# A minibinder against an F420-dependent PPOX class oxidoreductase

The starting design is a 71-residue minibinder that lays two strands and a long C-terminal loop against its target, a TIGR03618 family F420-dependent PPOX class oxidoreductase from Actinomycetota. All structures and binding effects here are computed, not measured.

Target sequence: MVSRESTTSRNHSGKLAEYCEDMDIEAALEHIRKNGAGTLATLFPDGRPHLSVVFASVVDDALWISSRQPLVKAKNIRRDQRVAFSSGIGEWVTVEGTGHIHDGDDVLERLRTYYRTARGEHPDWNEYDRAMIRDQRLIIEIVPARAYGGARG

Starting binder: MKAEFELDGKLLNDAEAKKDGDEYVLTFFFRKGDERSKKEFRFKNKKELKKFLREQGLSVDDVPSHNGDLR

On the strands, binder E16 and F29 meet target R119, A15 rests on target F55, and R31 reaches target K34. In the loop, binder D61 and D62 form salt bridges with target R68 and K73, H66 lies against target Y115 and H122, and D69 and R71 sit near target D135. Each step edits the best design so far, called the parent.

## Step 1: H66Y and G68E

Adding H66Y and G68E to the binder should leave predicted binding about the same. The ring at binder position 66 moves from target Y115 and H122 to Y128 and A131, perhaps an even trade. E68, like the glycine, only grazes target R134. The parent stays.

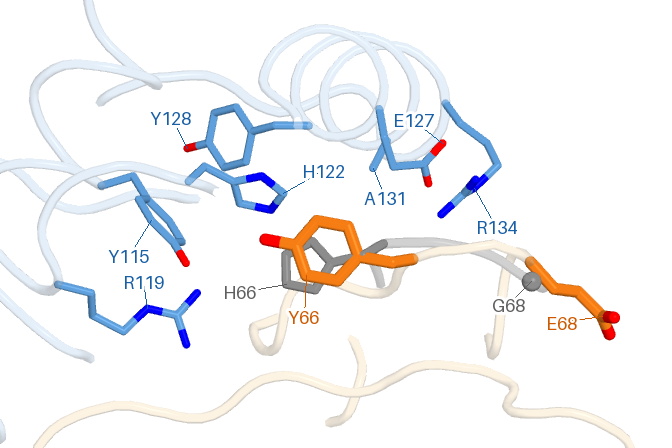
H66Y and G68E, with the old binder laid onto the new pose, old side chains gray, new ones orange, and target residues including Y115, H122, Y128 and R134 blue. Each close-up shows one of several predicted models, with close polar atoms joined by dashes; only those that persist from model to model count as bonds in the text.

## Step 2: P64M and G68A

With P64M and G68A, interaction with the target is predicted to be disfavored. Binder P64 only brushes target Y114 and R137, as G68 does target R134, yet the variant cannot be placed reliably. Proline and glycine both shape backbones, so the loop's conformation may be what suffers. Both edits are dropped.

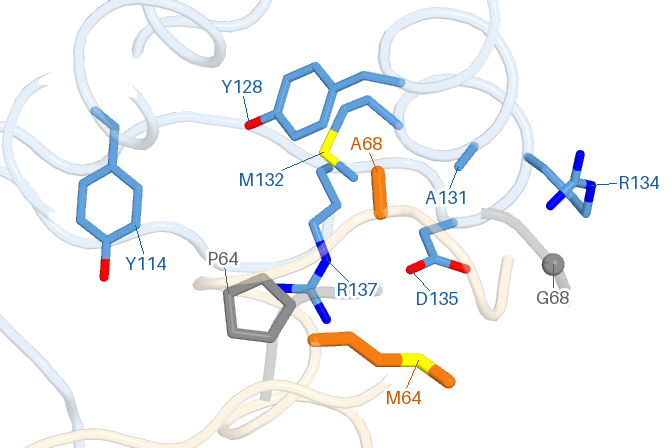
P64M and G68A laid onto the parent's pose, near target Y114, M132, R134 and R137.

## Step 3: H66Y and R71K

For H66Y with R71K, computed affinity is similar to the parent's. Y66 keeps the histidine's partners, adds target Y128 and hydrogen-bonds to target R119. However, K71 lacks the salt bridge to target D135, and binder R31 lets go of target K34. These changes may cancel, and the parent stays.

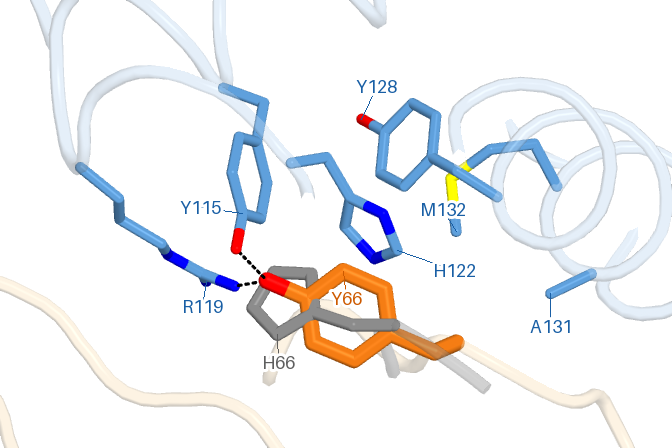
H66Y among target Y115, R119, H122 and Y128.

## Step 4: H66R and G68A

As a result of H66R and G68A, modelled affinity is neither clearly gained nor lost. R66 gives up the packing against target Y115 and H122 and merely skims the surface. In possible compensation, the A68 backbone bonds to target R134, while binder L12 and P64 settle against target F55 and R137. Neither edit is kept.

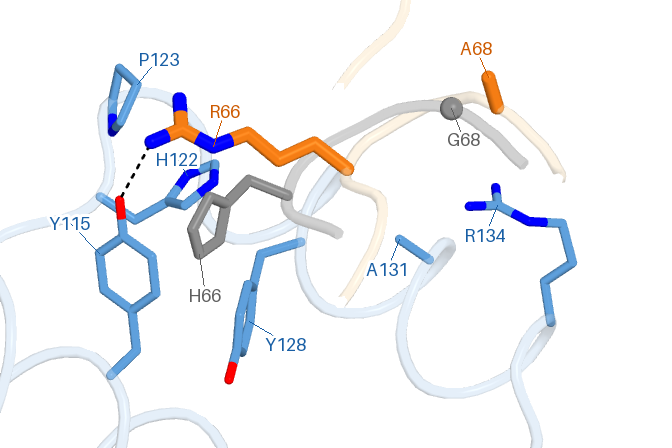
H66R and G68A beside target Y115, H122, A131 and R134.

## Step 5: F29A and D69L

Set against the target, F29A with D69L shows a predicted loss in affinity. In the parent, F29 lies against target R119 and D69 against target R134, whereas the variant has no dependable pose. An aromatic ring offers arginine a broad face that alanine cannot, but either edit could be responsible. Both are discarded.

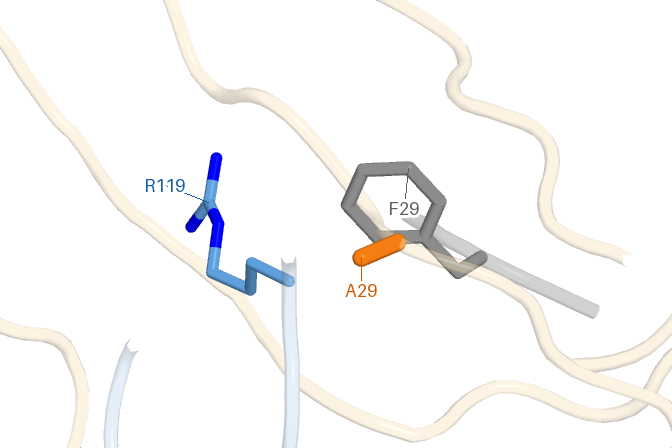
F29A next to target R119.

## Step 6: D62Q and H66Y

It seems that D62Q and H66Y, placed in the parent, are favorable to predicted binding. Binder position 62 exchanges its salt bridge with target K73 for contact with target V53, including a hydrogen bond to that residue's backbone. Y66 nestles among target H122, E127, Y128, A131 and M132, and the binder's S65 backbone bonds to target R134. Binder A15 and L58 lose their packing.

H66Y brings no gain in its earlier pairings, which suggests that D62Q or the combination matters. This variant becomes the parent.

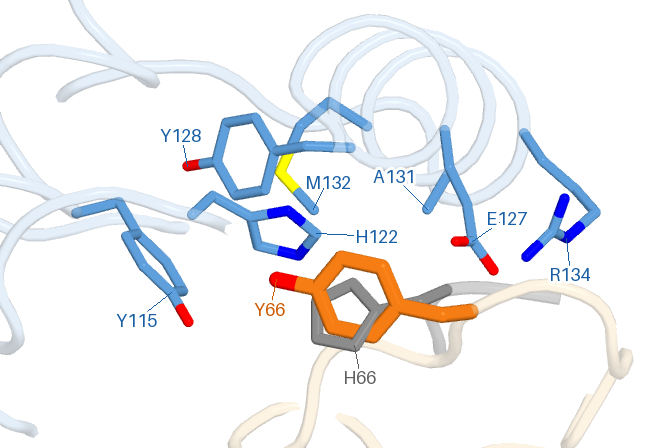
H66Y with target H122, E127, Y128, A131 and M132, the old binder laid onto the new pose.

## Step 7: L12F and G33S

Adding L12F and G33S should make modelled binding much weaker. Binder L12 is only in glancing contact with target N35 and A37, as is G33 with target K34, and the variant finds no convincing placement. The ring may crowd the strand, or the turn may need glycine, but the contacts do not say. The parent stays.

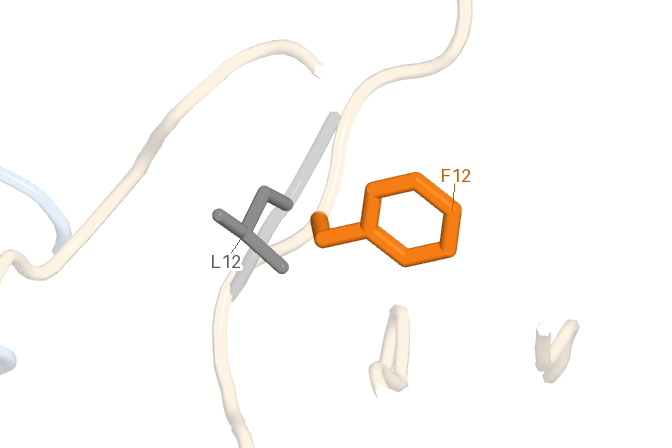
L12F laid onto the parent's pose, with no target residue close enough to draw.

## Step 8: N13S and R71H

Under N13S and R71H, interaction with the target is expected to be essentially unaffected. Binder position 13 makes only light contact either way. H71 still leans on target R68, losing the salt bridge to target D135 but also the like-charge proximity to target R68 and R137, plausibly a fair exchange. Neither edit is carried forward.

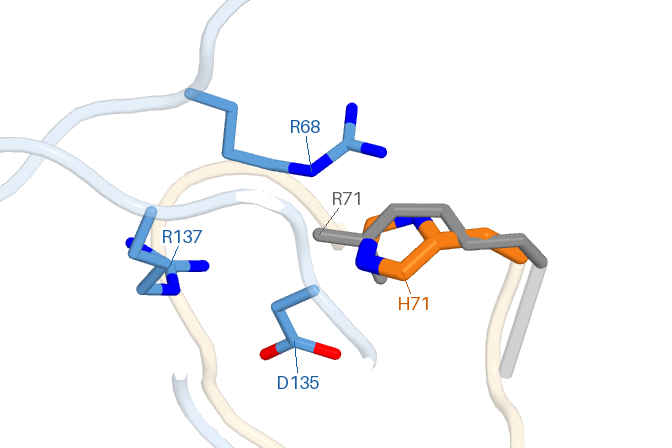
R71H near target R68, D135 and R137.

## Step 9: D61L and R71E

For D61L with R71E, predicted affinity is far lower than the parent's. No trustworthy pose emerges. Leucine cannot reproduce the salt bridge from binder D61 to target R68, and E71 puts an acid where arginine pairs with target D135. Either disruption could account for the drop, and both edits are rejected.

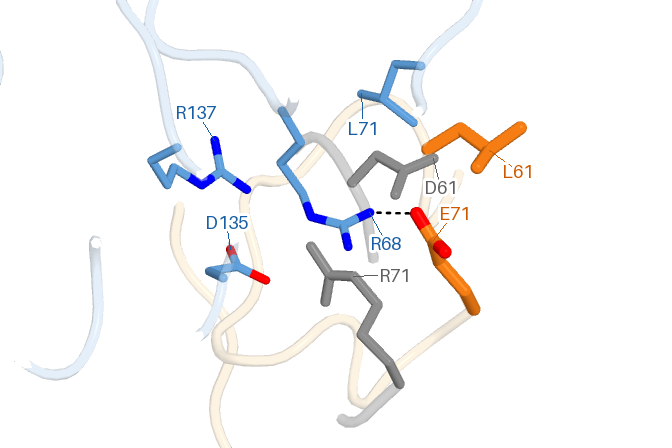
D61L and R71E with target R68, L71, D135 and R137.

## Step 10: E16M and P64E

As a result of E16M and P64E, computed affinity falls. M16 touches target Y115 and R119 but forfeits the salt bridge to the latter. E64 takes up that bridge, keeps the proline's contacts with target M132 and R137, and hydrogen-bonds to target S66 and Y128.

Meanwhile, binder R31, R36 and D61 lose hydrogen bonds to target R33, A118 and R137. Those losses, or a looser loop without proline, may outweigh the new contacts. The parent stays.

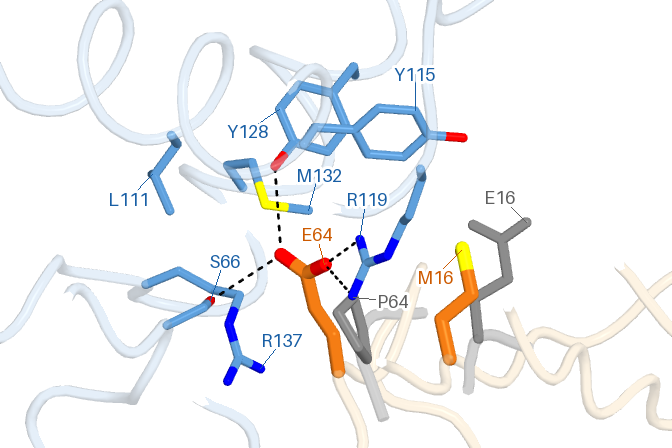
P64E and E16M among target S66, Y115, R119, Y128, M132 and R137.

## Step 11: K18R and G68F

Set against the target, K18R with G68F shows a predicted gain in affinity. Binder K18 has no lasting partner, while R18 forms a salt bridge with target E127, perhaps through its longer reach. The F68 backbone bonds to target R134, and binder S65 and R31 gain hydrogen bonds to target R134 and N35.

Alanine makes the same backbone bond in step 4, so the ring's own role is unclear. Both edits pass into the new parent.

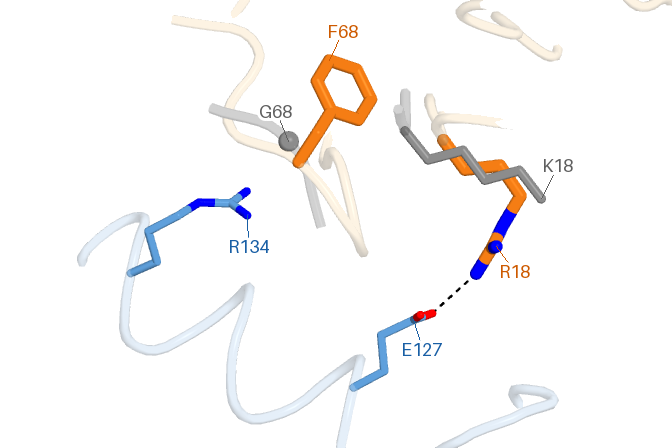
G68F and K18R with target E127 and R134.

## Step 12: L11F and D69K

It seems that L11F and D69K are unfavorable to modelled binding. Binder position 11 swaps a backbone hydrogen bond to target N35 for packing against it. Lysine might be expected to suit nearby target D135, but K69 holds no stable contact and leaves target R134. The backbones of binder R31 and F68 also lose their bonds to target N35 and R134. Neither edit is kept.

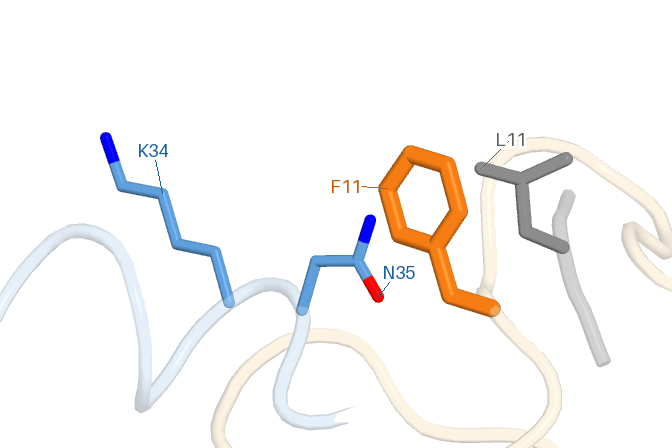
L11F beside target K34 and N35.

## Step 13: E16L and D69N

Adding E16L and D69N is predicted to make binding far weaker. L16 loses the salt bridge to target R119 and finds nothing in its place, N69 barely reaches target R134, and binder R31 loses its bond to the target's K34 backbone. Removing acids that face arginines probably costs more than easing repulsion from target D135 returns. The parent stays.

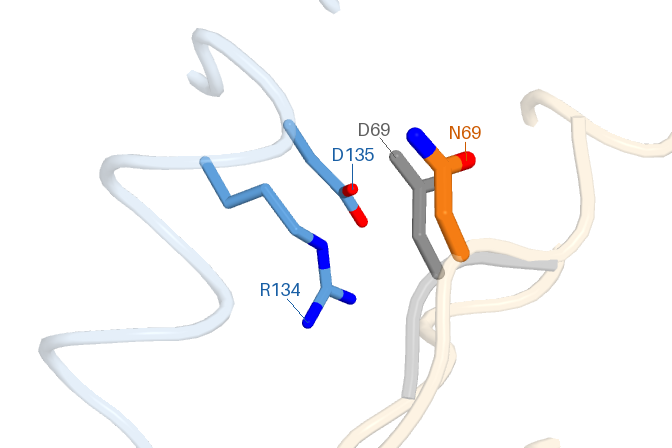
D69N near target R134 and D135.

## Step 14: D14G and F30Y

With D14G and F30Y, interaction with the target is predicted to be favored. G14 gives up a salt bridge to target R119, and Y30, like F30, has no consistent target contact. Binder E16 switches from target R119 to a hydrogen bond with target Y115, while binder N13 now rests on and bonds to target N35.

Glycine may let the strand settle differently, but the edited residues' own contacts do not explain the gain. The variant becomes the parent.

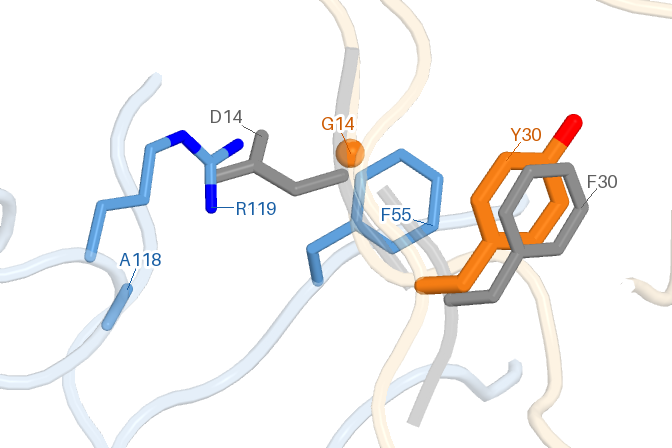
D14G and F30Y with target F55, A118 and R119.

## Step 15: G14S and Y66S

For G14S with Y66S, computed affinity is far below the parent's. Contact at binder position 14 stays marginal. Binder S66 hydrogen-bonds to target E127 but abandons target H122, Y128 and A131, and binder P64 comes away from target M132 and R137. Serine is probably too small to seat the loop, although G14S may contribute. Both edits are dropped.

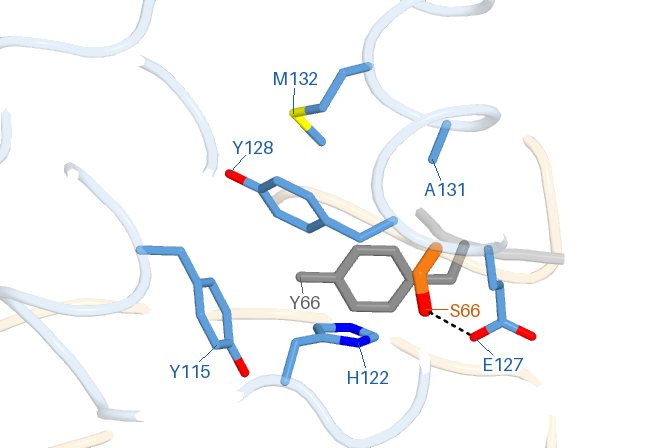
Y66S among target H122, E127, Y128, A131 and M132.

## Step 16: E16R and R71Q

As a result of E16R and R71Q, much predicted affinity is lost. R16 loses the hydrogen bond to target Y115, and Q71 slips from target R68 into faint contact. A positive charge near target R119 may also be unwelcome. The parent stays.

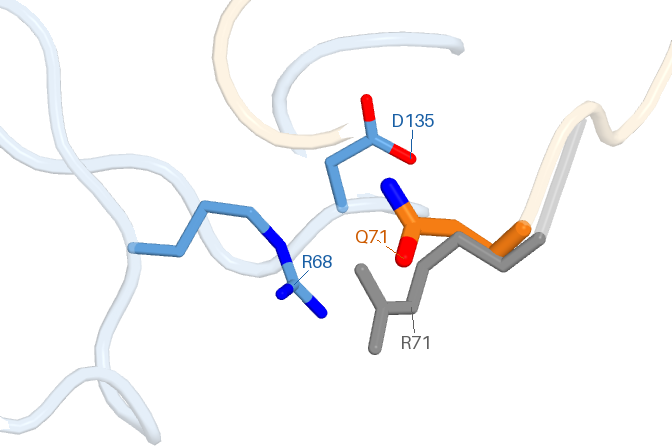
R71Q near target R68 and D135.

## The design with D14G, K18R, F30Y, D62Q, H66Y and G68F

The best design overall comes from step 14. It is predicted to bind far better than the start, and its interface is modelled with confidence.

Final binder: MKAEFELDGKLLNGAEARKDGDEYVLTFFYRKGDERSKKEFRFKNKKELKKFLREQGLSVDQVPSYNFDLR

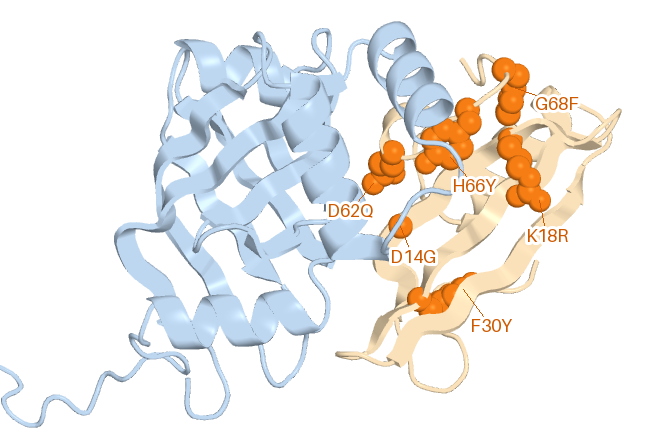
The whole final complex, with the target pale blue, the binder pale orange and side chains that differ from the start as orange spheres.

## What the predictions favor

Because the edits come in pairs, preferences at single positions are inferences. In the binder's loop, the predictions favor an acid at 61 facing target R68, glutamine at 62 for the target's V53 backbone, and proline at 64 against target M132 and R137. They also favor a large side chain at 66, best seen with tyrosine beside target H122 and Y128. Binder S65, the F68 backbone and D69 gather around target R134.

Along the strands, they favor glutamate at binder position 16 near target Y115 and R119, arginine at 18 for target E127, and an aromatic ring at 29 against target R119. Binder L11, N13, R31 and G33 supply hydrogen bonds to target R33 through N35, and G14 with Y30 helps as a pair.

Binder position 71 tolerates lysine or histidine. The edits to avoid are shrinking Y66 to serine, placing phenylalanine at 11 or 12, and replacing binder E16, F29, G33, D61, P64 or D69, since every variant containing one of these is predicted to bind more weakly.